User: The target is a DUF5348 domain-containing protein from Pseudomonadaceae, possibly just one domain of it: MLKPGVRYLLIDLDESIPGYLLDNIYYEDGHRCGELKDGTFYYNMIDGITGEPKYPDGRAGHLDGMEIIRVGDGLRFRLEPEDA

The starting design is an antibody Fv: VH: QVQLVESGGGVVQPGRSLRLSCAASGFTFSDYQMHWVRQTPDRGLEWVAIIRKNGKYKFYADSVKGRFTISRDNYKNTLYLQMNSLRAEDTAVYFCARAKRSSFLGDRLDYWGQGTLVTVSS VL: DIQMTQSPSTLSASVGDRVTITCRASQSIFDTLAWYQQKPGKAPKLLIYKASYLHTGVPSRFSGSGSGTEFTLTISGLQPDDFVTYYCLQTVSNPTFGQGTKVEIK

Backbone model:
Amino acid sequence: MLKPGVRYLLIDLDESIPGYLLDNIYYEDGHRCGELKDGTFYYNMIDGITGEPKYPDGRAGHLDGMEIIRVGDGLRFRLEPEDA
Amino acid sequence: QVQLVESGGGVVQPGRSLRLSCAASGFTFSDYQMHWVRQTPDRGLEWVAIIRKNGKYKFYADSVKGRFTISRDNYKNTLYLQMNSLRAEDTAVYFCARAKRSSFLGDRLDYWGQGTLVTVSS
Amino acid sequence: DIQMTQSPSTLSASVGDRVTITCRASQSIFDTLAWYQQKPGKAPKLLIYKASYLHTGVPSRFSGSGSGTEFTLTISGLQPDDFVTYYCLQTVSNPTFGQGTKVEIK
């Protein structure tokens, strides 16, 4: 279980960090881009013009231990706490 | 100032080889994925290859697989494209571009060099 | 590979006009679409990423919308420097560009 108030970096296979989870909300470049809910990872960015979610379903992956597994190709992103 | 400067373009005969270089400055080169993209007046922009930050992961367009090799030297801040078995259809302006993984799903090519011309003709 | 189809290929307009350029993906790319502007003899310049976010320094007359397979770039109040070529790009898989849209002065 991810700890409240702790930023968890998403780290891909070459140590790139597209974003982070904080309190189950996913952020990229300072924007809320998704959420982790009941083990399912949603990528459901808000449309900058309409203010509405871009994807009705938005399912993009799932949590497996301390990894997010992307739908489609199964790419694994490690979750690591930012604070040391 | 971010700078990307391509070099090594020129006129070569079909079947020959050419090596392009892209010198990077003004940013931490090893933090970025790098792409080669080429352009012709009639076909527009065509992605060629990507190399990820540590050089372990390389991907190529089908049109160049087996003939082109992308590589990088993070100590020299330089990206390379080795082009073998060149064909007339490889004639293009070749750009290097840096990319930051900007999302869970994909990359953002946020800065491009000015390009180097490769002409393959008899 | 994911194919990107731009329309129109050429667009004639006047200074001050509002124009739209459409890009369609052969399969869903979520919001992972960028728009580029290219002036003759120059490198492409990033305008919009993630379908709708303006890149730093890009004028607010440029806007993007769409998700899934259908995307638009809108230029509200065309300026003389905007009569150039525009490309969309997806990076969900091996990157692919649209064919380009040349905006010409009427």

How does it sit on the target?

Reply: VH F104, in CDR-H3, lies in a largely hydrophobic pocket formed by target L10, Y26, F41, Y43, A60, I68, R70 and F77. VH R52 and VH R101 form salt bridges with target D12, while VL K50 pairs with target E28 and D29. CDR-L1 rests against target Y55.

All structures and outcomes here come from computation, not experiment. Numbering is sequential along each chain, and binder residues always carry VH or VL.

User: What does the first step, VH R52->Y with VH S103->N, do?

Reply: It outperforms the start in silico and becomes the running best. In CDR-H2, VH Y52 stays against target D14 but gives up the salt bridge to D12. VH N103, like the serine, only grazes the target, and VH L105 gains a backbone hydrogen bond to target R70. The lost bridge seems dispensable, though neither change can be credited alone.

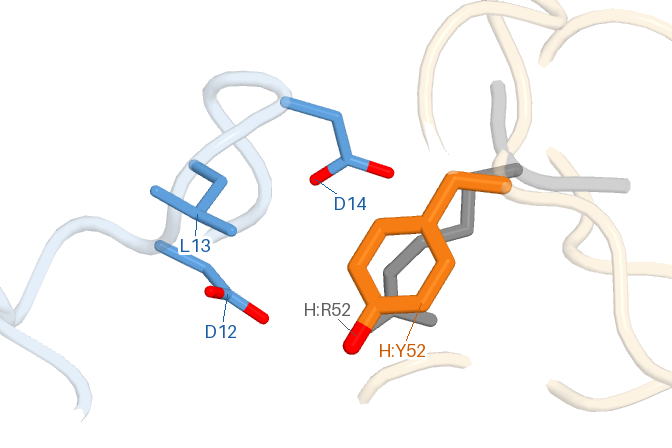
VH R52->Y is shown with target D12, L13 and D14, with the old side chain gray, the new one orange and the target's residues blue. The close-ups each come from a single predicted structure, whose polar contacts are dashed; the text follows the consensus of the predictions, so the two can differ.

User: And VL D31->F?

Reply: Computed binding goes up sharply, and the change is kept. The aspartate in CDR-L1 only skims target Y43, M45 and Y55, whereas the phenylalanine settles against C33, Y43, N44 and M45. This patch, with its ring and sulfur-containing side chains, probably suits an aromatic group better than a carboxylate, which is costly to remove from water.

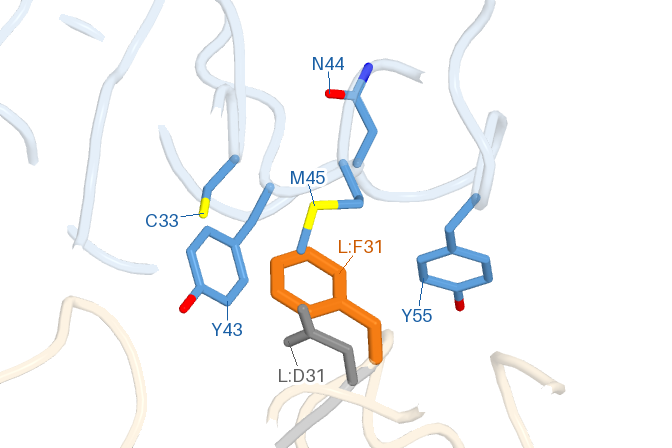
VL D31->F appears with target C33, Y43, N44, M45 and Y55.

User: What about VH S102->Y?

Reply: It is about level by the score, so the serine stays. The tyrosine trades faint contact with target D12, S16 and P18 for a hydrogen bond to R70, while VL K50 loses its salt bridge to target D29. The gains and losses may cancel.

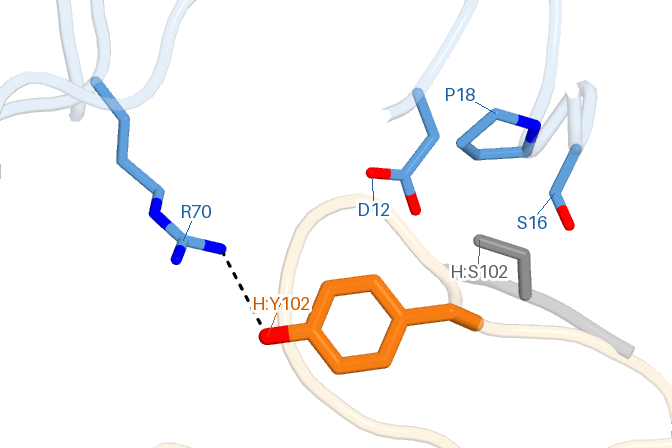
VH S102->Y is drawn with target D12, S16, P18 and R70.

User: How does VH F104->M fare?

Reply: It underperforms the running best in silico and is dropped. Methionine keeps the backbone hydrogen bonds to target E28 and R70 and reaches P18, but no longer presses against A60, I68 or R70, and the pose shifts. A broad, rigid ring appears to fill this pocket better than a flexible chain.

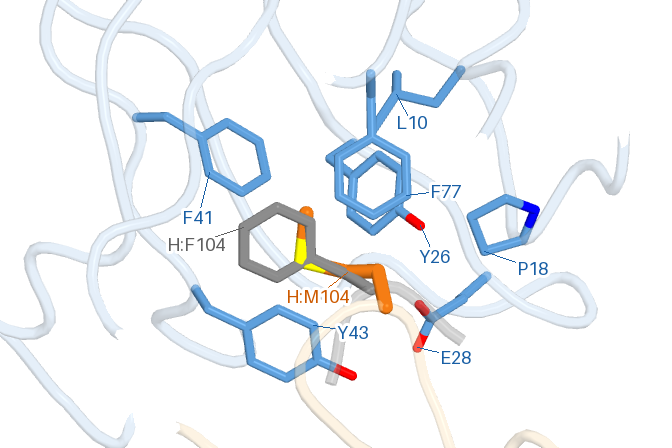
VH F104->M is seen among target L10, P18, Y26, E28, F41, Y43 and F77.

User: What happens with VH Y57->D and VL F31->S?

Reply: Computed binding goes down steeply, and neither is kept. VH Y57 leans on target L13, whereas the aspartate merely brushes D73. VL S31 has no steady contact in place of the phenylalanine's patch, and the Fv adopts a different pose. Removing both rings probably takes away support on both chains, in unknown shares.

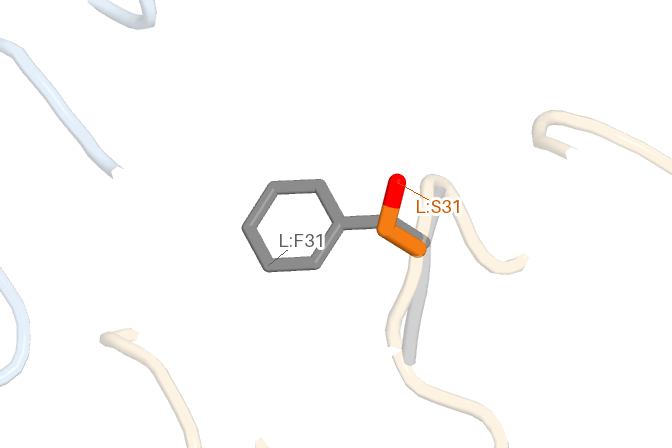
VL F31->S is shown with the old binder laid onto the new pose and no target residue near enough to draw.

User: And VL F30->Y with VL Y53->V?

Reply: The pair roughly ties in silico, leaving the running best in place. VL Y30 covers the same target Y43, Y55, G58, R59 and A60, adding a hydrogen bond to the R59 backbone. VL V53 keeps target H31 but loses M45. Both changes may be neutral, or they may offset each other.

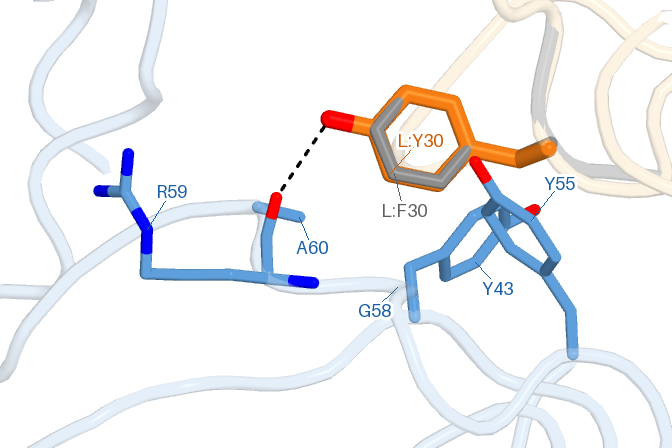
VL F30->Y appears with target Y43, Y55, G58, R59 and A60.

User: What of VL F31->L with VL Y53->H?

Reply: This step is far inferior by the score and is discarded. Of the phenylalanine's partners, leucine retains only target M45, while the histidine lets go of target H31 and M45. Hydrophobicity alone may be insufficient at VL 31, although the histidine could also account for the drop.

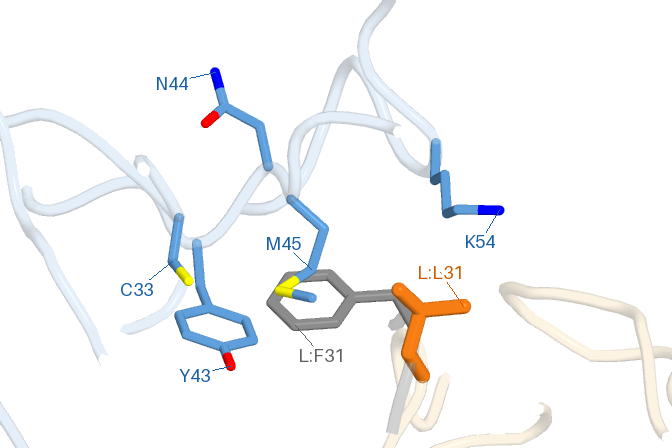
VL F31->L is drawn with target C33, Y43, N44, M45 and K54.

User: What do VH K53->R, VH K100->R and VH L109->F do together?

Reply: Computed binding hardly moves, so none is adopted. VH K53 simply rests on target D14, while its replacement adds a salt bridge there and hydrogen bonds to the D14 and E15 backbone. VH R100 pairs with target D29 as the lysine does, and VH 109 has no steady contact either way. VL K50 loses its bridge to target D29, perhaps offsetting the gains.

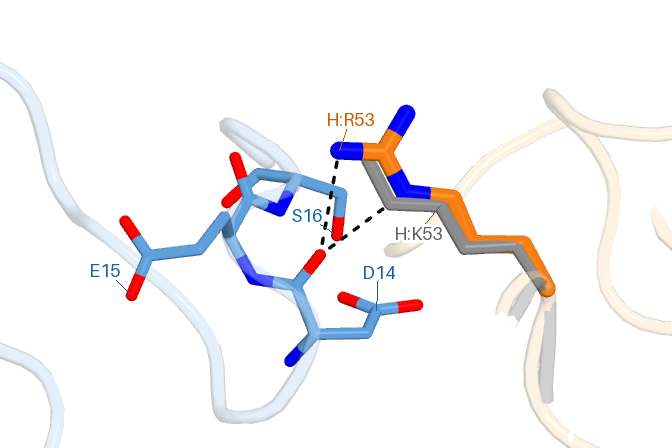
VH K53->R is shown with target D14, E15 and S16.

User: And VH K100->R, VH R108->Y and VL T32->V?

Reply: They outperform the running best by a wide margin in silico, and all three carry forward. VL V32 sits against target Y43, which the threonine hardly reaches. VH R100 preserves the salt bridge to target D29, while VH Y108 gives up its own and makes no steady contact. VH R101 now meets target D29 and hydrogen-bonds to the P18 backbone. Better nonpolar contact and a rearranged CDR-H3 are plausible reasons, but no change is isolated.

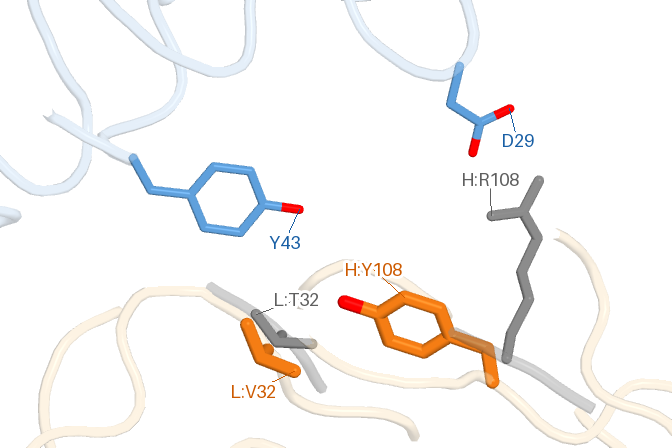
VL T32->V and VH R108->Y appear with target D29 and Y43.

User: How about VH N54->M, VH Y57->R and VH F104->T?

Reply: The result is far inferior by the score and is set aside. No reliable placement of the Fv emerges, so its new contacts cannot be described. Beforehand, VH N54 grazes target D14, VH Y57 covers target L13 and D14, and VH F104 fills the pocket. Threonine is probably too small and polar for that role, though the other changes may contribute.

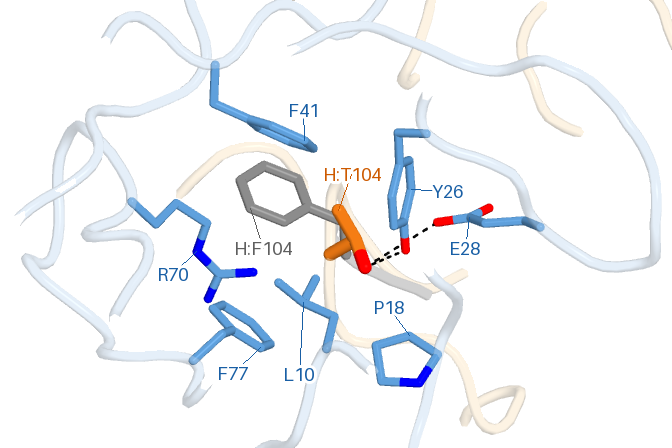
VH F104->T is drawn with target L10, P18, Y26, E28, F41, R70 and F77.

User: What follows from VL V32->Q and VL S52->Q?

Reply: Computed binding goes down a long way, and the running best stands. VL Q32 still touches target Y43 and adds a hydrogen bond to it, while VL Q52, like the serine, only skirts the target. VH R101 loses its hydrogen bond to target P18 and its close fit against D29. The local contacts do not explain the drop, but a longer polar residue at VL 32 might disturb CDR-H3.

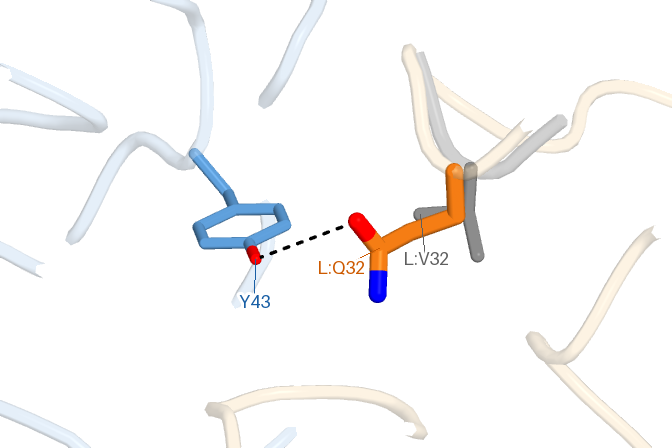
VL V32->Q is shown beside target Y43.

User: And VH L105->I, VL S28->L and VL S52->A?

Reply: They are about even by the score and are not retained. Isoleucine meets target Y43 and R70 just as leucine does. VL L28 exchanges a hydrogen bond to target Y55 for contact with D57, and VL A52 loses only a glancing touch on target K54. These look like modest trades.

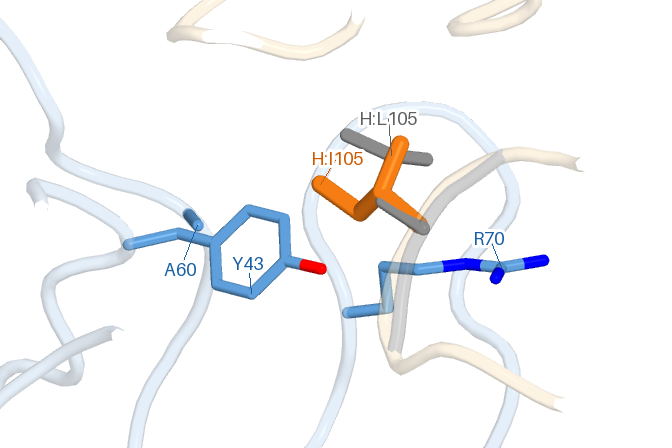
VH L105->I appears with target Y43, A60 and R70.

User: What does VH K53->R do alone?

Reply: Computed binding is essentially unchanged, so the lysine remains. Arginine replaces a hydrogen bond to target S16 with a salt bridge to D14 and bonds to the D14 and E15 backbone. Meanwhile VH Q33 loses its hydrogen bond to target D14. Extra polar contacts on this loop may largely replace existing ones, including those with water.

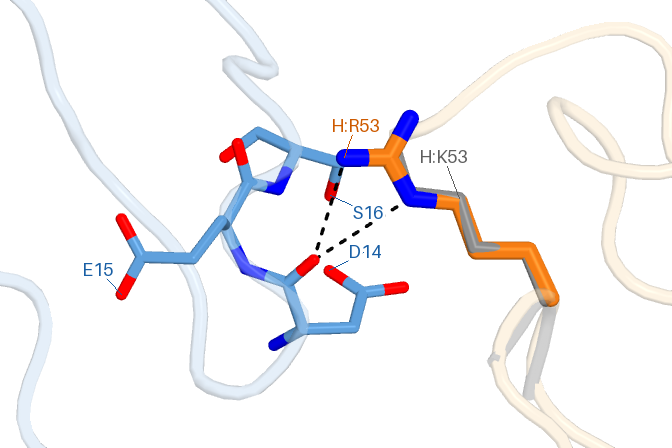
VH K53->R is drawn beside target D14, E15 and S16.

User: How do VH R100->D and VH L105->F fare?

Reply: They underperform in silico and are left behind. VH F105 adds target A60 and V71 to the leucine's contacts, but VH D100 loses the salt bridge to target D29. Reversing the charge near an acidic patch is a likely cause, although the larger ring is not tested separately.

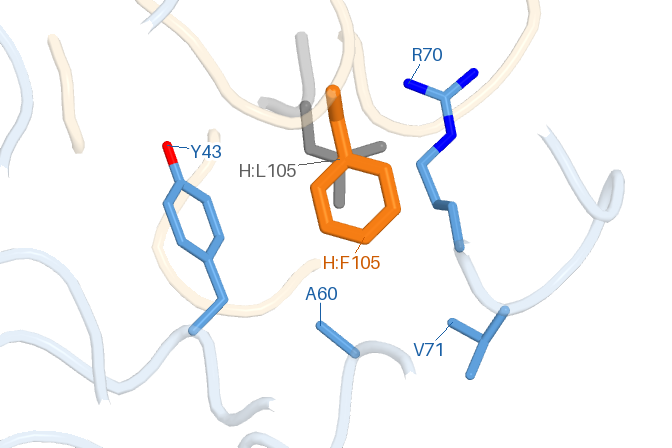
VH L105->F is seen with target Y43, A60, R70 and V71.

User: What about VL S28->D with VL V32->P?

Reply: By the score this pair is far inferior, and neither is kept. The aspartate loses the serine's hydrogen bond to target Y55. Proline still touches target Y43, but VL F30 no longer does. Proline's constrained backbone may reshape CDR-L1, and the added charge could also matter.

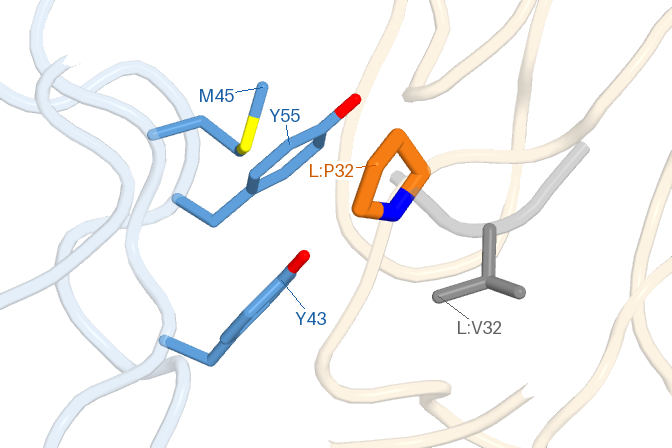
VL V32->P is shown with target Y43, M45 and Y55.

User: And VL F31->W?

Reply: It roughly matches the running best in silico, so phenylalanine stays. Tryptophan keeps target C33, Y43 and M45, loses N44 and hydrogen-bonds to the Y43 backbone. The patch seems to accept either aromatic side chain.

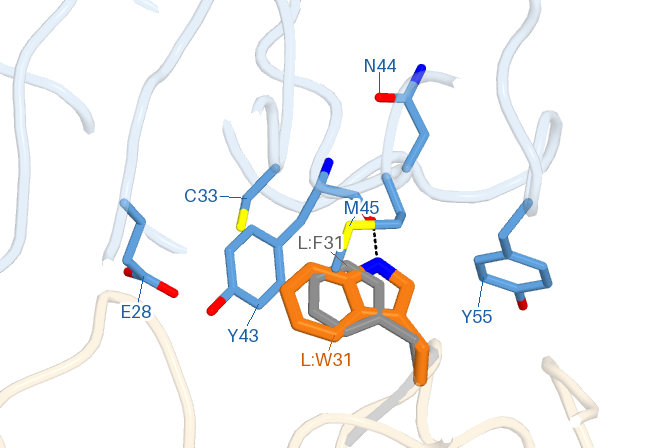
VL F31->W appears among target E28, C33, Y43, N44, M45 and Y55.

User: What does VH L105->H do?

Reply: Computed binding holds about steady, and the leucine is retained. Histidine lies against the same target Y43 and R70. Together with the isoleucine variant, this suggests a position that tolerates varied medium-sized side chains.

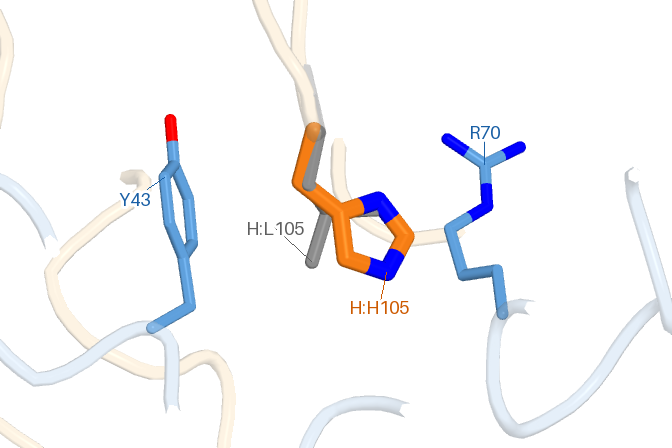
VH L105->H is drawn with target Y43 and R70.

User: And VH R100->S, VL F30->Q and VL F31->L?

Reply: This step underperforms heavily in silico and is not carried forward. VH S100 loses the bridge to target D29. VL Q30 reduces the ring's broad footprint to target G58 and a hydrogen bond to the R59 backbone. VL L31 touches target M45 and Y55 but leaves C33, Y43 and N44. Lost aromatic coverage and lost charge pairing may both contribute.

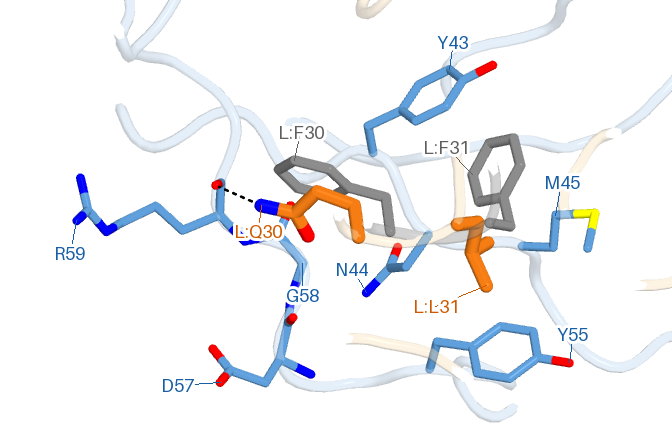
VL F30->Q and VL F31->L are shown with target Y43, N44, M45, Y55, D57, G58 and R59.

User: Which design is best overall?

Reply: The one combining VH R52->Y, VH K100->R, VH S103->N, VH R108->Y, VL D31->F and VL T32->V. It is far superior to the start by the score, and its interface is predicted with confidence.

Its sequence is: VH: QVQLVESGGGVVQPGRSLRLSCAASGFTFSDYQMHWVRQTPDRGLEWVAIIYKNGKYKFYADSVKGRFTISRDNYKNTLYLQMNSLRAEDTAVYFCARARRSNFLGDYLDYWGQGTLVTVSS VL: DIQMTQSPSTLSASVGDRVTITCRASQSIFFVLAWYQQKPGKAPKLLIYKASYLHTGVPSRFSGSGSGTEFTLTISGLQPDDFVTYYCLQTVSNPTFGQGTKVEIK

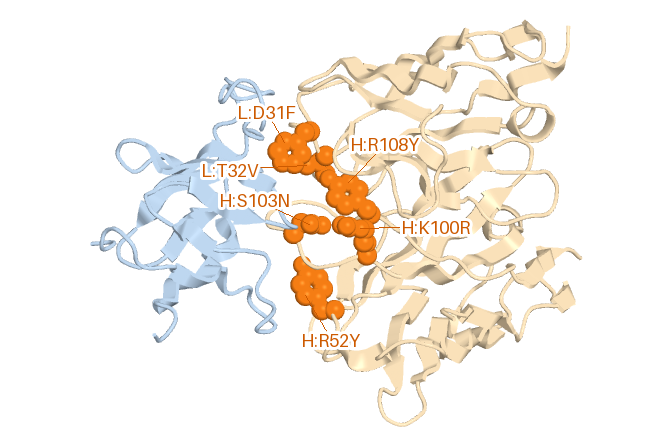
The whole final complex is shown with the target pale blue, the binder pale orange and the side chains that differ from the start as orange spheres.

User: What does this target want from a binder?

Reply: The predictions favor aromatic coverage around target Y43. The clearest cases, each supported by single changes, are phenylalanine at VH 104, in the pocket lined by target Y26, F41, Y43 and F77, and phenylalanine or tryptophan at VL 31, against target C33, Y43 and M45.

Less certainly, since the evidence comes from combined changes, they favor a ring at VL 30, a compact nonpolar valine at VL 32, tyrosines at VH 52 and VH 57 over target L13 and D14, and a positive charge at VH 100 facing target D29. VH 105 accepts several side chains, and VH 53 takes lysine or arginine.

They disfavor replacing the main rings with smaller, flexible or polar groups. Designs with glutamine or proline at VL 32, or without the positive charge at VH 100, also fall behind, though always alongside other changes. Added hydrogen bonds alone bring no clear gain in predicted binding.